Interviewer: The target is the YbaB/EbfC DNA-binding family protein from Mycolicibacterium thermoresistibile.

Target sequence: MTADRPVSGLPHLLGEARRFDAAMARARARLTILDDALDELGAVRGRAASPCGHAAAEVDHTGCLIGLTLTPAAARLDPGRVGDLIVETSTAAVQDLHRRRCRSVRELIAQLGVN

Starting minibinder: MRIRFPADLSPRAQEVVRAAVRALQRQARRRGDDGDDDDDIDVDFETVPGLIIIRIKIYRKNGPFVVTVRID

Structure prediction before any mutation:
Amino acid sequence: MTADRPVSGLPHLLGEARRFDAAMARARARLTILDDALDELGAVRGRAASPCGHAAAEVDHTGCLIGLTLTPAAARLDPGRVGDLIVETSTAAVQDLHRRRCRSVRELIAQLGVN
Amino acid sequence: MRIRFPADLSPRAQEVVRAAVRALQRQARRRGDDGDDDDDIDVDFETVPGLIIIRIKIYRKNGPFVVTVRID
């Protein structure tokens, strides 16, 4: 038995236990932040409407088209023009996705205090 | 590639679906994804007052993918 570690160490041991519990709580909080951010990033969608107002597109987080709305006038266009309208509107939706994804990443960095 | 249309889908709506499928193929090539000329495609549709809803189901290697087209 060494006198260098006093048994008044019960308060010391309780303090160490409290510090460990606090460290675990902080770690759990950061994991929750990351888990929520991963869910948010997977749920991000991009949306755009064509300037003519005849098409609107929605893309998923990978940039794949998942929704398309056309007016009847757009649906009557020649097939090549309909295709170009779809590609142009989908591309704008991907640009919107990119902006939203960048915002989400920026918010995550702020939540974690990482710079 | 074969697109299976419902028998009662109008020829114009079929043209819209073909245009949408071609647009999807162009977007996949731009992304550098493998083009899926071999994909099976099933189409169904639903009409409600003032709206035609067309569902394009594309069967890919990693599971089905659905594009919803609304003609309003």

Designer: Every structure and binding effect here is a model's prediction, with nothing measured in an assay.

Interviewer: The first candidate is A19I, in the binder's first helix, where Ala19 rests against target Val82. Is it predicted to bind less well than the starting baseline?

Designer: Yes, far weaker binding is predicted, with no reliable pose. Branched isoleucine probably crowds the target's helix.

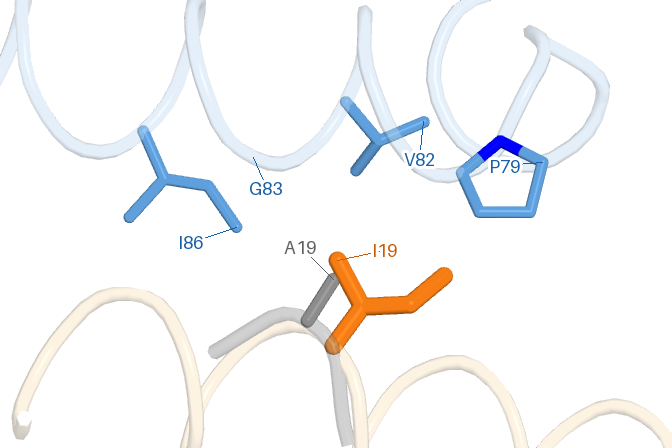
A19I near target Pro79, Val82, Gly83 and Ile86, with the old side chain gray, the new orange and target residues blue. Only one of the repeated predictions is pictured each time, with dashes for its possible hydrogen bonds; the text follows the consensus of the predictions, so the two can differ.

Interviewer: Binder Val69, in the fourth strand, packs against target Leu68. Tell me what V69S does to predicted affinity.

Designer: It lowers it sharply, leaving no convincing complex. Small, polar serine likely gives up a needed hydrophobic contact.

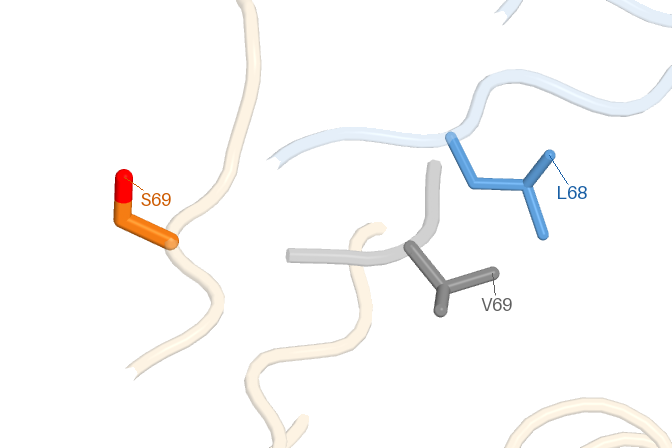
V69S on the baseline pose, beside target Leu68.

Interviewer: I need a binder at least as good as the baseline. Does V69I, at that same contact, clear the bar?

Designer: Yes, it is predicted to roughly match it. Isoleucine keeps the Leu68 packing, though binder Gln27 loses its hydrogen bond to target Val87. Either branched hydrophobic residue seems to serve, and valine stays.

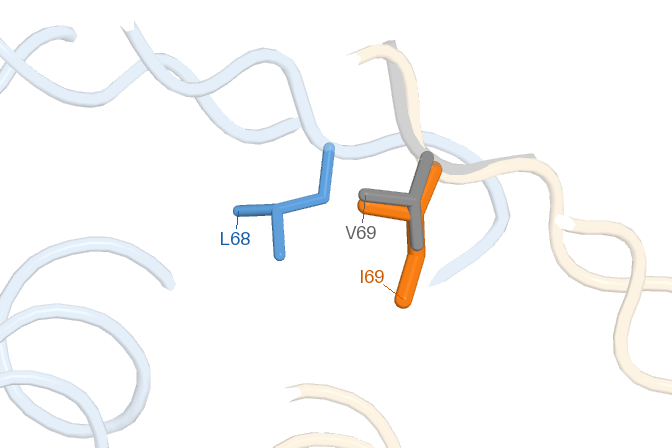
V69I beside target Leu68.

Interviewer: A19L returns to the alanine facing target Val82. Is it expected to bind less well than the baseline?

Designer: Yes, predicted binding is much weaker, and the model finds no dependable placement. Leucine branches farther out than isoleucine, so bulk itself looks like the problem.

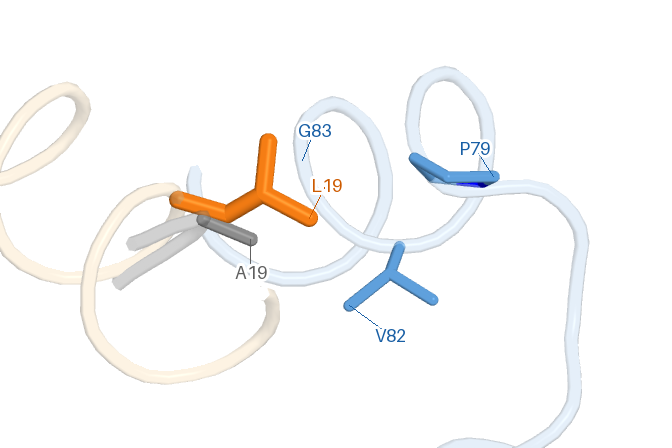
A19L near target Pro79, Val82 and Gly83.

Interviewer: One helical turn along, binder Ala23 touches target Ile86. What does A23D do to computed affinity?

Designer: It falls steeply, with no trustworthy pose. Burying a charge against isoleucine is probably costly.

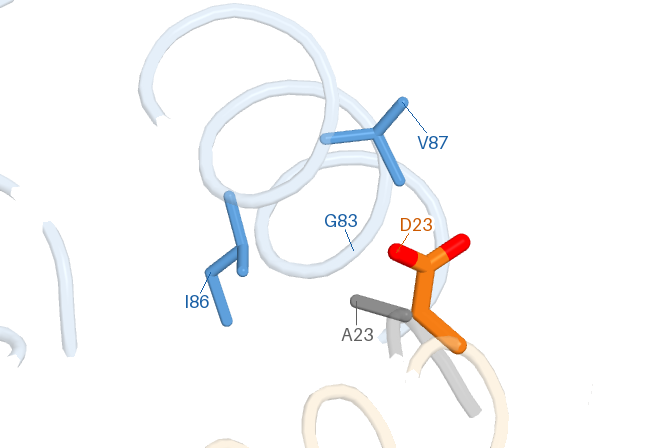
A23D on the baseline pose, near target Gly83, Ile86 and Val87.

Interviewer: Binder Arg70, on the strand, makes backbone hydrogen bonds with target Leu68 and Leu70 and leans on Thr69. Does R70A meet the baseline's standard?

Designer: No, it is predicted to fall short, and its placement is uncertain. Alanine can make the same backbone bonds, which suggests the long side chain contributes.

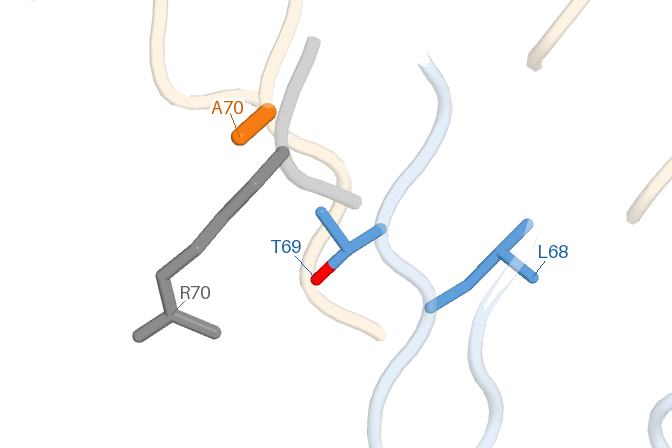
R70A on the baseline pose, near target Leu68 and Thr69.

Interviewer: Is R70L, at the same spot over target Thr69, predicted to bind less well than the baseline?

Designer: Yes, weaker binding is predicted. The pose shifts: leucine touches target Thr69 and Pro72 and bonds to Leu70, but no longer to Leu68. Despite some new contacts elsewhere, binder Arg26 loses its salt bridge to target Asp84, and binder Val67 leaves target Leu65. Hydrophobic bulk apparently cannot replace arginine's reach or charge.

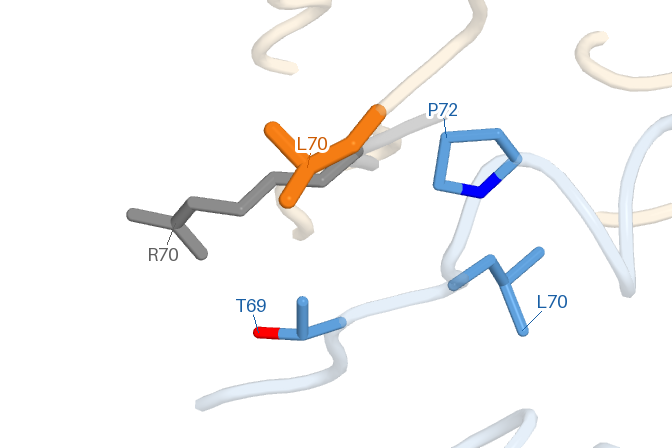
R70L near target Thr69, Leu70 and Pro72, with the old binder laid onto the new pose.

Interviewer: Tell me how A19P, again opposite target Val82, affects modelled affinity.

Designer: It lowers it greatly, and no credible complex emerges. Proline likely distorts the helix at a closely fitted spot.

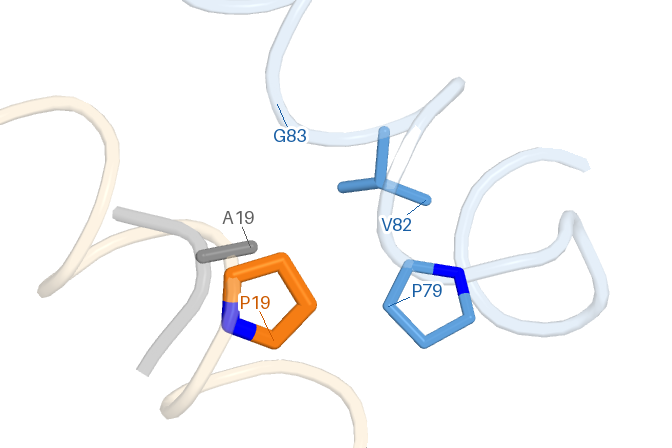
A19P near target Pro79, Val82 and Gly83.

Interviewer: Binder Val67, on the strand, sits against target Leu65. Does V67I hold up to the baseline?

Designer: No, predicted binding is weaker. Ile67 keeps that contact and binder Phe65 joins it, but the helix loses its Arg26 salt bridge and Gln27 hydrogen bond. The extra carbon may nudge the helix away.

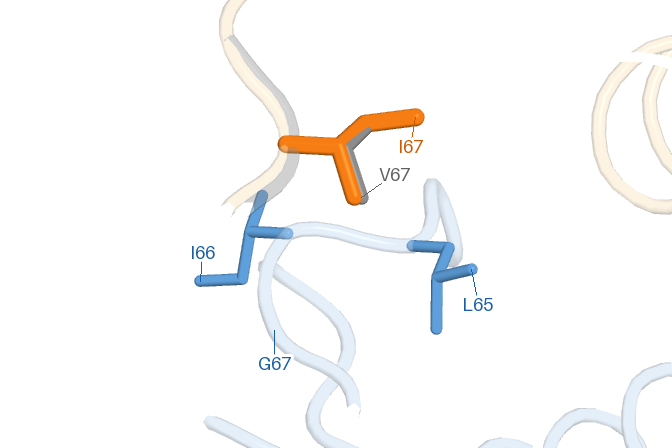
V67I near target Leu65, Ile66 and Gly67.

Interviewer: Neighboring Val66 only grazes target Ile66. Is V66L expected to bind less well?

Designer: Yes, far less well is the prediction, with no reliable pose. The contacts don't explain it; perhaps leucine suits the binder's own sheet less.

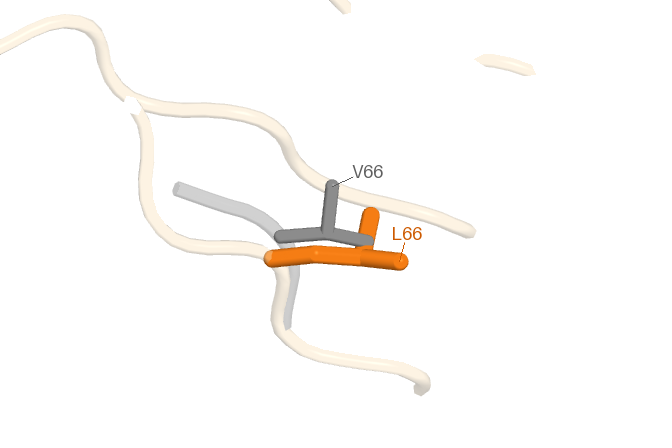
V66L, with no target residue close enough to draw.

Interviewer: Binder Leu24, in the helix, packs against target Leu65. What does L24Q do to predicted affinity?

Designer: It raises it, making this the new baseline. Glutamine still touches Leu65, and binder Gln27 gains a hydrogen bond to that residue's backbone. Binder Arg12 now meets target Ala75, and binder Val16 meets target Leu70. The Ala19 and Ala23 packing and the Arg26 salt bridge disappear, so the gain may come from the helix settling differently.

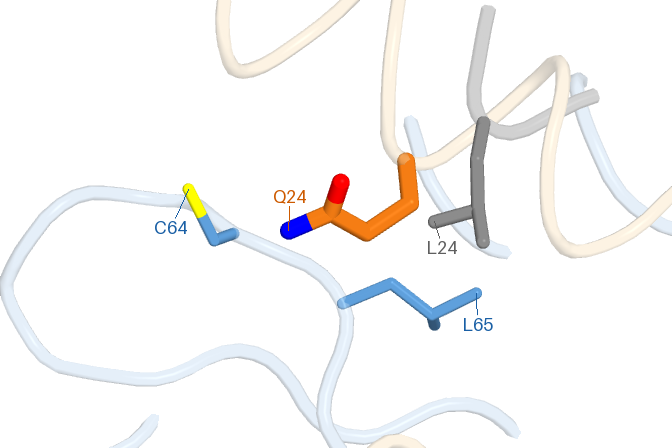
L24Q beside target Cys64 and Leu65.

Interviewer: In this baseline, binder Arg12 lies against target Ala75 and Arg76 and hydrogen-bonds to the Leu77 backbone. Does R12L clear the bar?

Designer: No, it is predicted to fall far short, without a convincing pose. Leucine is shorter and its side chain cannot donate that bond, probably releasing this end of the helix.

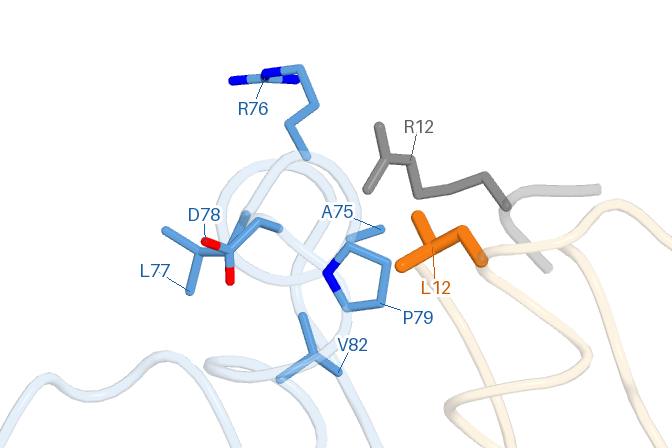
R12L near target Ala75, Arg76, Leu77, Asp78, Pro79 and Val82.

Interviewer: Binder Ala20 just brushes target Leu65, Leu68 and Ile86. Is A20G predicted to bind less well than the baseline?

Designer: Yes, much weaker binding is predicted, and the placement is unreliable. Glycine may loosen the helix and leave a gap among those hydrophobic residues.

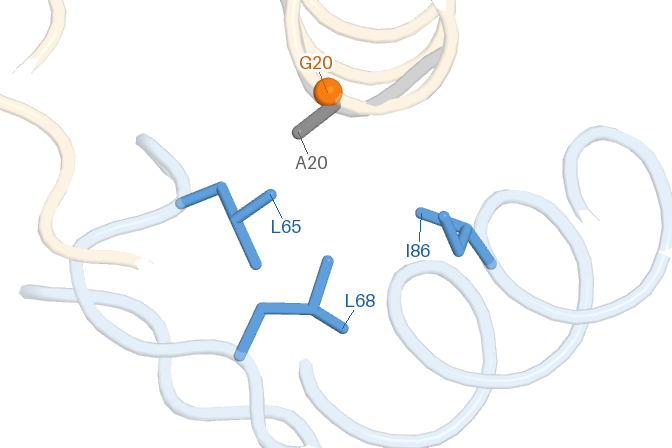
A20G near target Leu65, Leu68 and Ile86.

Interviewer: Binder Val16, also helical, touches target Leu70 and Ala75. Tell me what V16W does to computed affinity.

Designer: It drops heavily. Tryptophan retains only Ala75, and binder Ile71 loses its own contact there, although Arg12 gains a bond to that alanine's backbone. The ring is probably too large for the space between helix and strand.

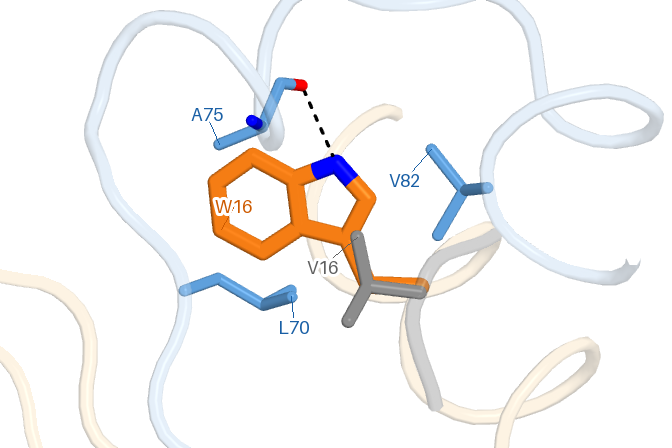
V16W near target Leu70, Ala75 and Val82.

Interviewer: The binder's terminal Asp72, just past the strand, shares a backbone hydrogen bond with target Leu70. Is D72Q at least as good as the baseline?

Designer: Yes, it is predicted to surpass it, and it is carried forward. Glutamine keeps the bond and adds packing on target Thr69. Binder Ile71 reaches target Pro72, while binder Arg31 leaves target Thr62. A longer, neutral side chain seems to seat the strand's end better.

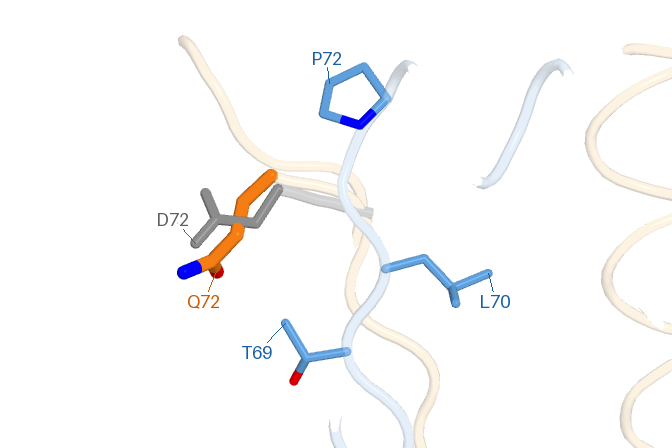
D72Q near target Thr69, Leu70 and Pro72.

Interviewer: Binder Val16 now contacts only target Ala75. Is V16I expected to weaken binding?

Designer: No, comparable binding is expected. Isoleucine adds target Leu70 and binder Arg31 regains target Thr62, but binder Ile71 loses target Pro72. One extra carbon apparently fits without net benefit, so valine remains.

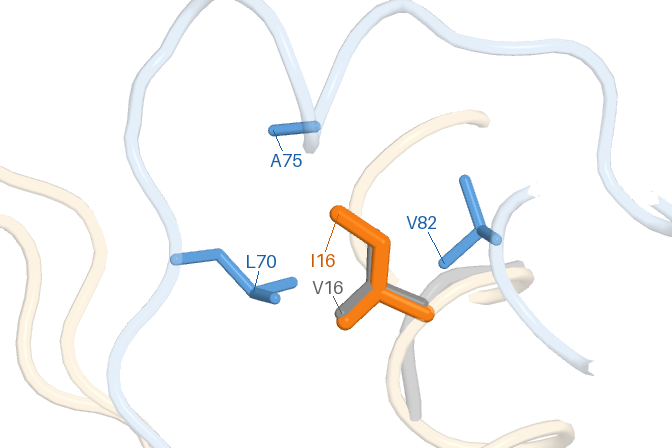
V16I near target Leu70, Ala75 and Val82.

Interviewer: Binder Arg26, in the helix, now rests on target Val87. What does R26H do to predicted affinity?

Designer: It leaves it about unchanged, and the baseline stands. Histidine keeps that packing, and binder Gln27 gains a hydrogen bond to target Ser90. With the salt bridge already gone, arginine's charge seems dispensable.

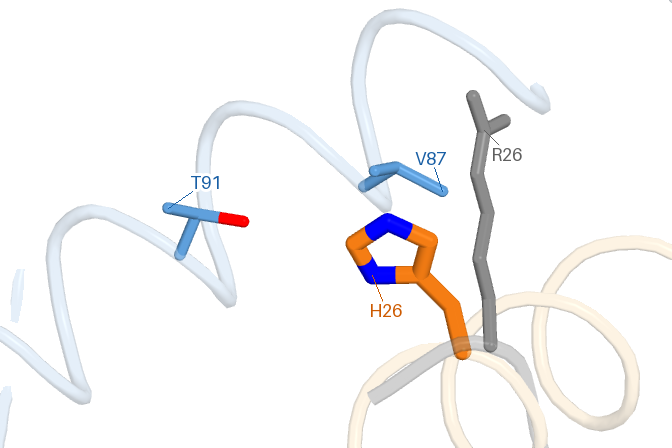
R26H near target Val87 and Thr91.

Interviewer: Which design comes out best overall?

Designer: L24Q+D72Q, which has a confidently modelled interface and is predicted to bind far better than the start.

Final sequence: MRIRFPADLSPRAQEVVRAAVRAQQRQARRRGDDGDDDDDIDVDFETVPGLIIIRIKIYRKNGPFVVTVRIQ

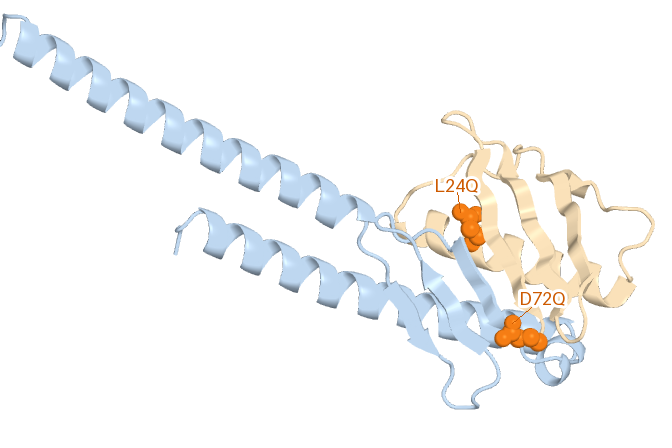
The final complex, with the target pale blue, the binder pale orange and side chains that differ from the start as orange spheres.

Interviewer: What does this target want from a binder?

Designer: The predictions favor a strand paired with target residues 66 to 70, through backbone bonds from binder Thr68, Arg70 and Gln72. Binder Phe65, Val67, Val69 and Ile71 supply hydrophobic packing, from target Cys64 and Leu65 through Leu68 to Pro72 and Ala75. Valine is preferred at binder positions 66 and 67, valine or isoleucine at 69, arginine at 70, and glutamine over aspartate at 72.

On the binder's helix, they favor Arg12 reaching the target's Leu77 backbone, valine or isoleucine at 16 against target Ala75, and alanine at 19, 20 and 23. Glutamine beats leucine at 24, though it is not among the final model's main contacts, and arginine or histidine serves at 26. They weigh against tryptophan at 16, bulk or proline at 19, glycine at 20, aspartate at 23, serine at 69, and shorter nonpolar replacements for Arg12 or Arg70.